A phenylalanine at the end of a helix stood out on this target, a penicillinase repressor from the Bacteroidota/Chlorobiota group: the starting nanobody surrounded it with side chains from all three CDRs.

Target: MKFNQSEEQIMKYLWKLDTAYMKDLVEEFPNPKPAYTTVATMVTRMIKKGYIGFTQRGSVREYYPKIRKADYFSGQLKTMMKDFFNNSAAQFGSFFAKKTELSVDQLEELKRMIEEEIAEKRKET

Starting nanobody: QVQLVESGGGVVQAGGSLRLSCAASGSISSLAIMAWYRQAPGNVRRLVAAILSPSGTTNYEDSVRGRFTISRDNAENTVSLQMNSLKPEDTAIYYCNVVQFSRDAGLFQWSWGQGTQVTVSS

Folding the sequences together gives this model.
């Protein structure tokens, strides 16, 4: 699964918000903000691709992600381990142990994702 | 949010040298990975070199080790790739890459440049 740059940005906002109206999504963008219609067009395409779902709330739609953040992150982690850390957990851990801007919650999420990968590999034996 | 612009590509004779530069606009976290990838015709994009911040640790593809040097200039927010002893097989589009953790999204943000062509003639 590979999002283009615009799709990745929108998915990141949806994962942060869990559910969002279009105005909430537009507000997540940095200034100068994109036009409402530009974001709406991208979201419509992403719905057709199966990345985003929605619930009709009267005259408006409430959007939610259909791709789990954990599944997308697992692919990123695999690439990073191979390319940047020589498949070494020690090198990966050392990178984050110093001067990290991550919150405790974010570090725990990263730890949980790594633990899931270890569990999957143990099933292969 | 981070935009990357590569420069320094071109045509060079085998055995020659080129220096690629990548200028970043926007904020880059002190905790980041800056890298060069390349893509030869008909092949997938592959890592050439990376430099990890803040440690300064570098990583190189085996085929370029000892010939290429990645460096970062924090004051100018740039990453460079010095390419020496160039070979025809180094011919590719070279892409600048920055990876940093997004505090807002809780994910790694991968930013890519548009690429710069390097052609090594024999």
């Amino acid at each position: 699964m590979k999002f283009n740059q615009s799709e990745e940005q929108i998915m990141k906002y949806l994962w942060k918000l869990d559910t969002a109206y279009m105005k909430d999504l537009v507000e997540e963008f940095p200034n100068p903000k994109p036009a409402y219609t530009t974001v709406a067009t991208m979201v419509t395409r992403m719905i057709k691709k199966g990345y985003i779902g929605f619930t009709q709330r009267g005259s408006v739609r409430e959007y939610y992600p259909k791709i789990r953040k954990a599944d997308y992150f697992s692919g990123q982690l695999k690439t990073m381990m191979k390319d940047f850390f020589n498949n070494s957990a020690a090198q990966f851990g050392s990178f984050f142990a110093k001067k990290t801007e991550l919150s405790v919650d974010q570090l725990e999420e990263l730890k949980r994702m790594i633990e899931e990968e270890i569990a999957e590999k143990r099933k292969e034996t | 949010q981070v935009q990357l612009v590569e420069s320094g590509g071109g045509v060079v004779q085998a055995g020659g040298s080129l220096r690629l530069s990548c200028a970043a606009s926007g904020s880059i976290s002190s905790l980041a990975i800056m890298a060069w990838y390349r893509q030869a015709p008909g092949n997938v994009r592959r890592l050439v070199a990376a430099i990890l911040s803040p440690s300064g640790t570098t990583n190189y593809e085996d085929s370029v080790r000892g010939r290429f040097t990645i460096s970062r200039d924090n004051a100018e927010n740039t990453v460079s790739l010095q390419m020496n002893s160039l070979k025809p097989e180094d011919t590719a589009i070279y892409y600048c890459n920055v990876v940093q953790f997004s505090r807002d999204a809780g994910l790694f943000q991968w930013s890519w440049g548009q690429g710069t062509q390097v052609t090594v003639s024999s």

That residue was the target's F84. Numbering is sequential along each chain, and residues belong to the nanobody unless assigned to the target. The structures and binding effects here were all computed, so treat them as informed guesses rather than measurements. Each design was built on the baseline, the best sequence up to that point.

## Design 1: F101W

The outcome of F101W was a predicted gain in binding. In CDR3, phenylalanine had rested against the target's L102 and Q106. Tryptophan kept L102 and reached the target's E101, adding a hydrogen bond that phenylalanine cannot donate. R103 also formed a salt bridge with that glutamate. These polar links probably helped, and the design became the baseline.

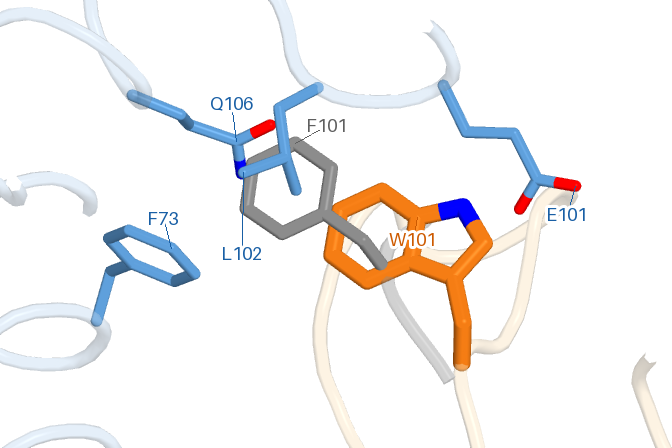
F101W beside target F73, E101, L102 and Q106, with the old side chain gray, the new one orange and target residues blue. Here and below, any dashes link polar atoms that lie close in one sampled model; some don't hold up in repeat predictions, and the text doesn't count them.

## Design 2: S53Y/W101K/F108Y

With S53Y/W101K/F108Y, the nanobody was predicted to be a much looser partner. Lysine only grazed the target's E101 despite their opposite charges, giving up tryptophan's hydrogen bond and packing. Y108 lost the target's F96, while CDR2 position 53 stayed peripheral. Either CDR3 swap could have been responsible.

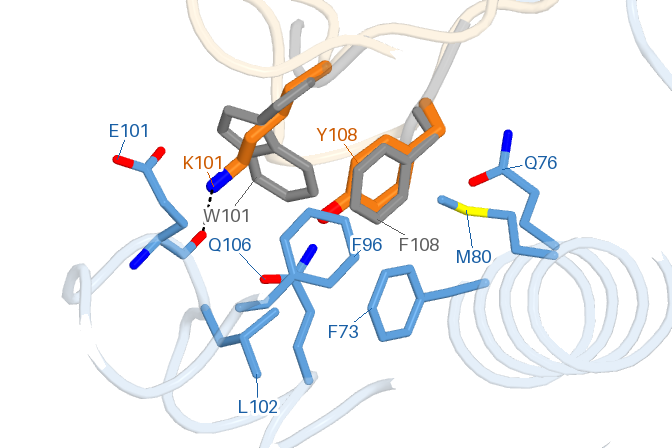
F108Y and W101K with target F73, M80, F96, E101 and L102.

## Design 3: L52Y/V99A/G106A

L52Y/V99A/G106A seemed to hurt modelled binding badly. Y52 added a hydrogen bond to the target's F84 backbone, but A99 largely lost valine's hold on the target's M80 and F84. A106 lacked glycine's backbone hydrogen bond to the target's Q106. Those CDR3 losses plausibly outweighed the new bond.

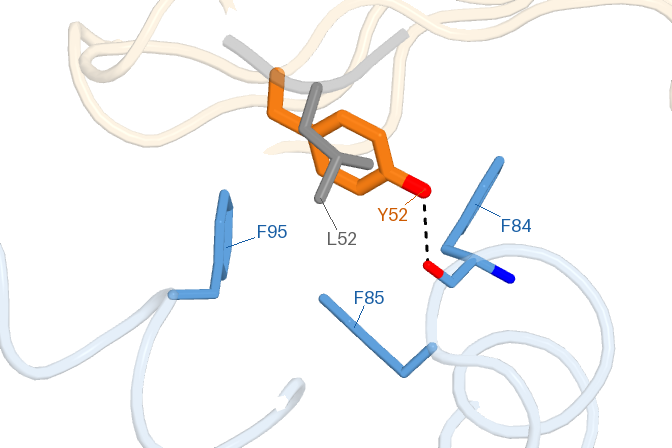
L52Y beside target F84, F85 and F95.

## Design 4: F108L

The F108L variant showed a large predicted affinity loss. Phenylalanine had spanned the target's F73, M80 and F96. Leucine kept the backbone hydrogen bond to the target's Q76 and picked up its L77, but missed F96. Being hydrophobic was apparently not enough without the ring's shape and reach.

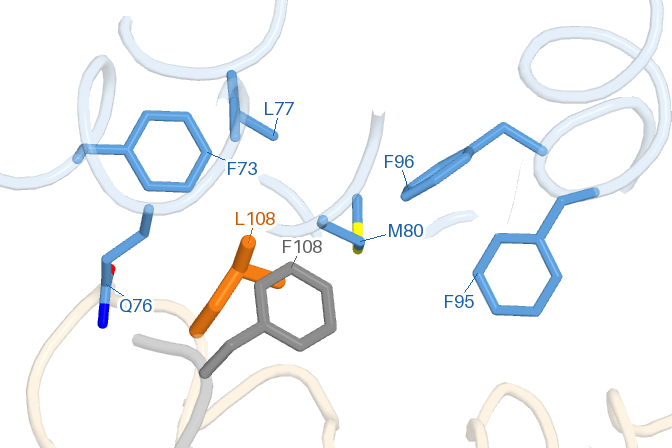
F108L among target F73, Q76, L77, M80 and F96.

## Design 5: S53H

For S53H, the predicted binding verdict was steady. Serine and histidine both merely brushed the target's F95, so this CDR2 position probably contributed little. The baseline kept serine.

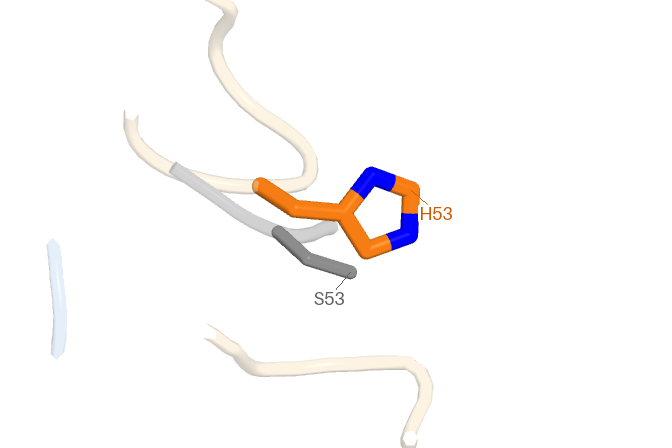
S53H, with no target residue close enough to be drawn.

## Design 6: S29A/V99I/W101D

The outcome of S29A/V99I/W101D was a large loss of predicted binding. Position 29 had no lasting contact either way, and I99 touched the same residues as valine. D101 traded tryptophan's contacts with the target's E101 and L102 for a salt bridge to its K99. That trade was the likeliest culprit, though it was not tested alone.

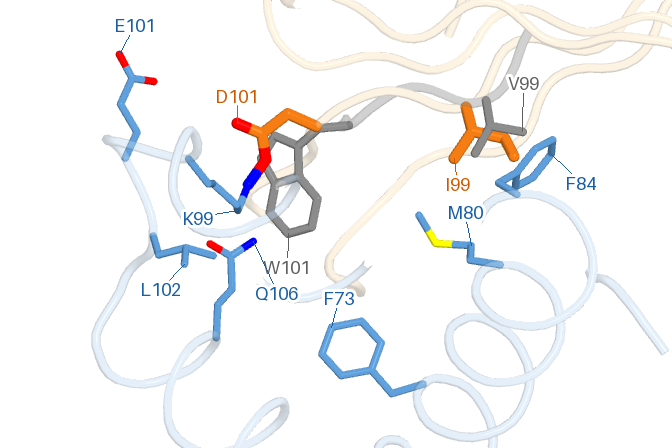
W101D and V99I with target M80, F84, K99, E101 and L102.

## Design 7: I33V/P54G/W110P

I33V/P54G/W110P made the nanobody a far looser partner in the prediction. No reliable bound arrangement emerged, so the new contacts were unknown. I33 had met the target's F84, F85 and F95, and W110 had covered its Q76, T79 and M80. Shrinking both may have removed too much hydrophobic surface, and the proline and glycine swaps could also have altered the loops.

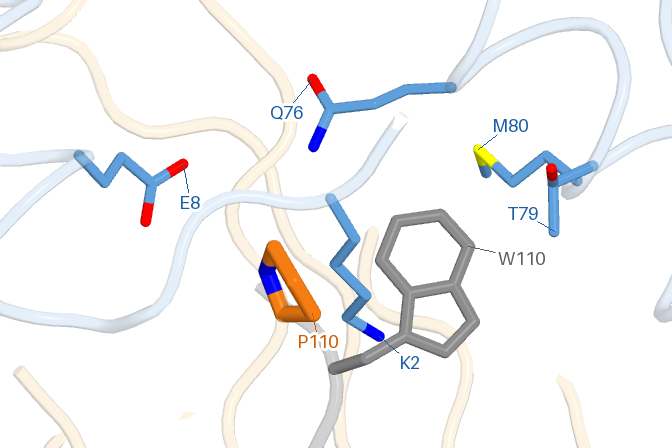
W110P with target K2, E8, Q76, T79 and M80.

## Design 8: A105Q/F108H/Q109Y

A105Q/F108H/Q109Y appeared to hurt predicted binding severely. Position 105 lost its backbone hydrogen bond to the target's K69, and position 109 its bond to the target's E8. The smaller, more polar H108 no longer reached the target's F96. The whole nanobody also shifted, making blame hard to assign.

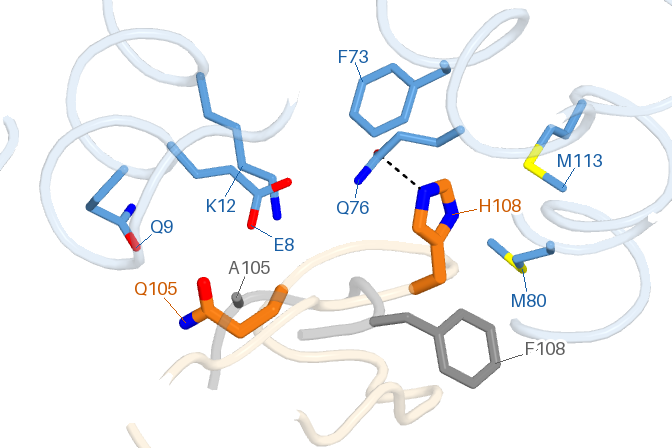
F108H and A105Q with target K12, F73, Q76 and M80.

## Design 9: F108I

The F108I variant came with a steep drop in predicted affinity. Isoleucine still touched the target's F73 and M80, but lost both its F96 and the backbone hydrogen bond to its Q76. Like leucine, it seemed a poor substitute for a flat ring.

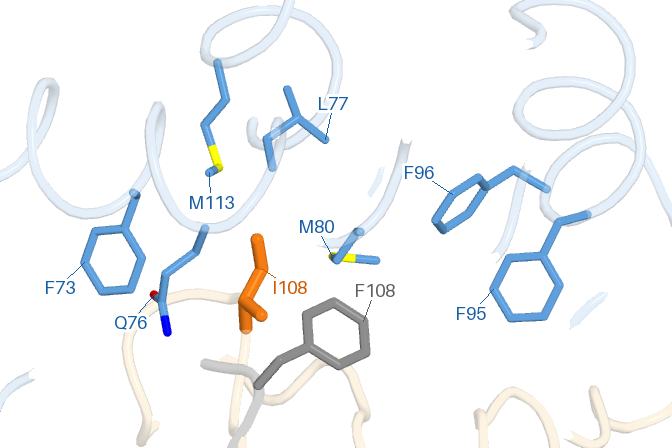
F108I among target F73, Q76, M80 and F96.

## Design 10: P54E/L107W/F108Y

The verdict on P54E/L107W/F108Y was greatly worsened binding in the model. W107 left leucine's site by the target's W15, K69 and Y72 and reached its L110 and M113 instead. Y108 lost the target's F73 and the backbone bond to its Q76, while E54 found no stable partner. The bulkier pair probably seated the CDR3 tip less well.

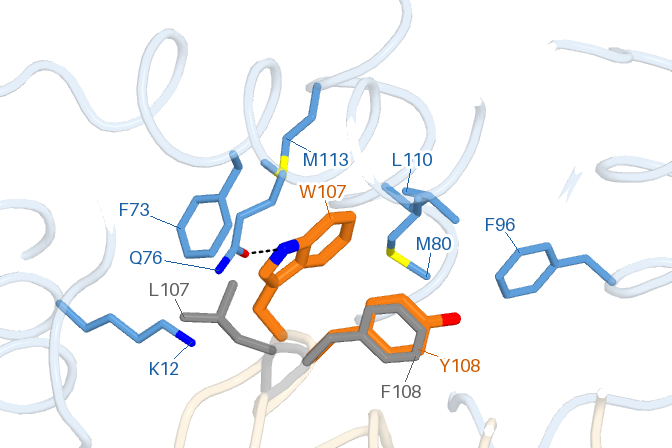
L107W and F108Y with target F73, Q76, M80, F96, L110 and M113.

## Design 11: I33L/R103E/A105D

The outcome of I33L/R103E/A105D was a gain in predicted binding. In CDR1, L33 kept the target's F84, F85 and F95 and also reached its M80. D105 added a salt bridge to the target's K12 while retaining the backbone bond to its K69. E103, however, replaced a salt bridge with a like charge near the target's E101. The first two gains may have outweighed that cost, but no swap was isolated. All three entered the baseline.

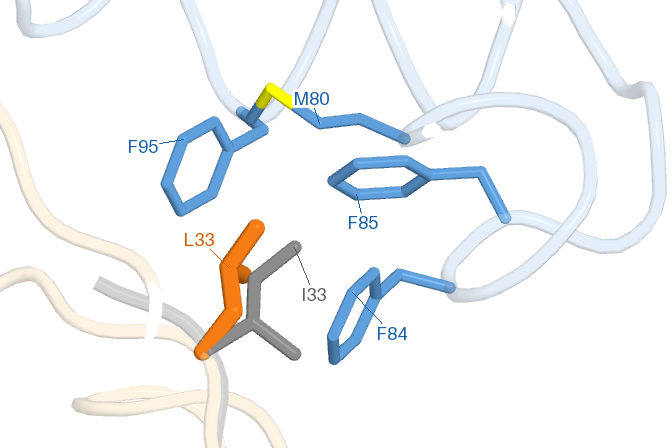
I33L beside target M80, F84, F85 and F95.

## Design 12: F108L

With F108L on the new baseline, the nanobody was expected to be a much looser partner. Leucine kept the target's Q76 and M80 but lost its F73 and F96. W101 picked up both rings, apparently without making up for the missing phenylalanine.

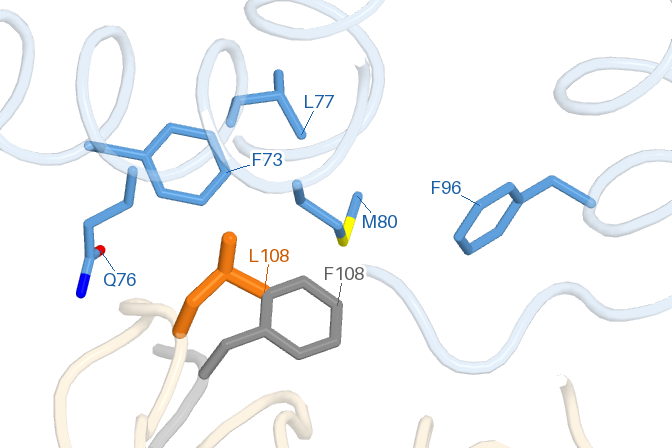
F108L with target F73, Q76, L77, M80 and F96.

## Design 13: A35M

A35M seemed to hurt computed binding. Both side chains touched the target's F84, so methionine gained no new partner. Meanwhile Y37 lost its hydrogen bond to the target's D83, and L33 lost the target's M80. The longer side chain probably crowded its neighbours.

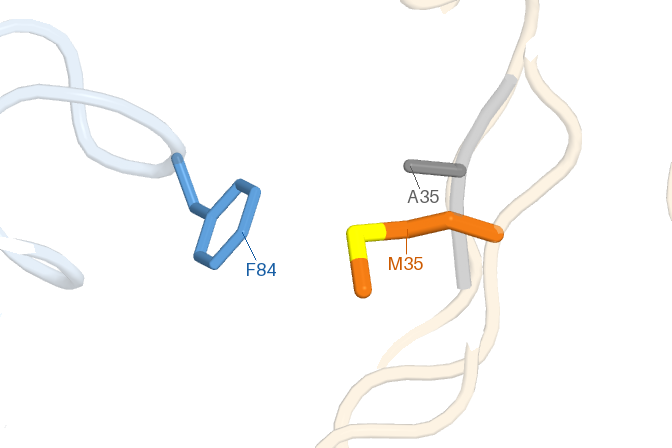
A35M beside target F84.

## Design 14: L52I/N59Y/F108L

The L52I/N59Y/F108L variant gave a large predicted affinity loss. I52 added the target's F95, while Y59 exchanged hydrogen bonds to the target's F84 backbone and N86 for one to its Q91. L108 reached the target's F96 this time but missed its F73. Since F108L had scored poorly alone, the CDR2 swaps could not be judged.

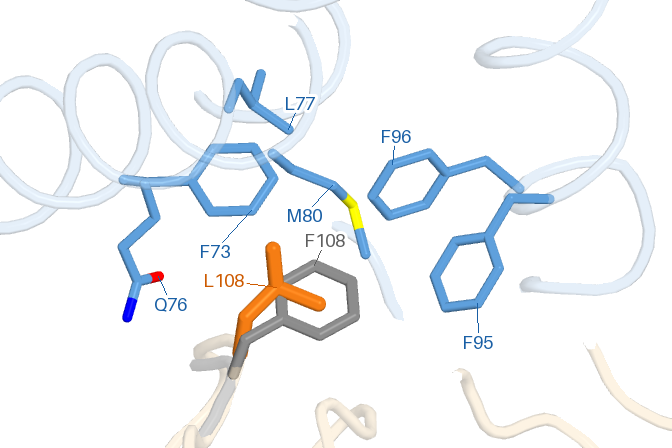
F108L among target F73, Q76, M80, F95 and F96.

## Design 15: L31D/P54R/W101Y

For L31D/P54R/W101Y, predicted binding held about steady. D31 retained little of leucine's contact with the target's F95 and K99, and R54 made no lasting contact. Y101 kept the target's E101 and L102 and hydrogen-bonded to its Q106. Tyrosine thus looked a workable aromatic here, although opposing effects may have cancelled. The baseline was unchanged.

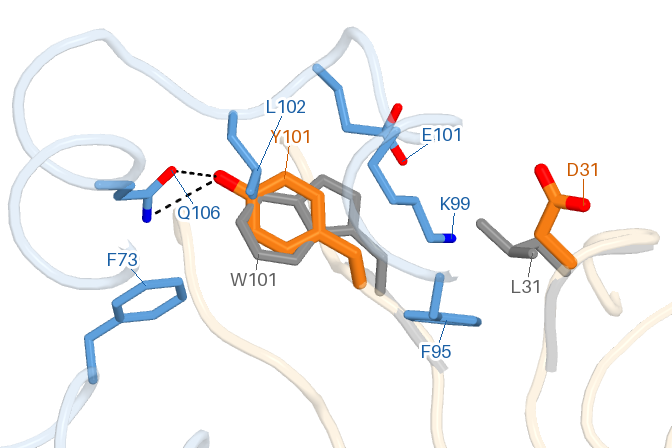
W101Y and L31D with target F95, K99, E101, L102 and Q106.

## What the target wanted

Design 11 was the best overall. It carried I33L/F101W/R103E/A105D and was predicted to bind far better than the start, with a confidently modelled interface.

Final nanobody: QVQLVESGGGVVQAGGSLRLSCAASGSISSLALMAWYRQAPGNVRRLVAAILSPSGTTNYEDSVRGRFTISRDNAENTVSLQMNSLKPEDTAIYYCNVVQWSEDDGLFQWSWGQGTQVTVSS

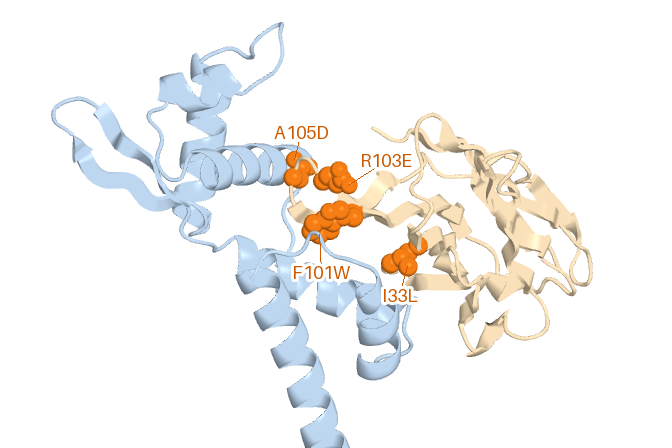
The final complex, with the target pale blue, the nanobody pale orange and side chains that differ from the start as orange spheres.

The predictions most clearly favored phenylalanine at 108, since no replacement spanned the target's F73, M80 and F96 together. Position 101 suited an aromatic able to hydrogen-bond, with tryptophan best supported.

Around the target's M80, F84 and F85, the favored arrangement was compact and hydrophobic: L33, A35, L52 and V99, with Y37 and N59 supplying hydrogen bonds nearby. L107 and W110 covered neighbouring helical surface, and G106 offered a backbone bond. Aspartate at 105 complemented the target's K12, though its support came only from a combined design, and E103 was not shown to help.

The predictions argued against aliphatic residues at 108 and methionine's bulk at 35. Less firmly, they disfavored charge at 101, tyrosine or histidine at 108, enlarging 107, and shrinking 99 or 110.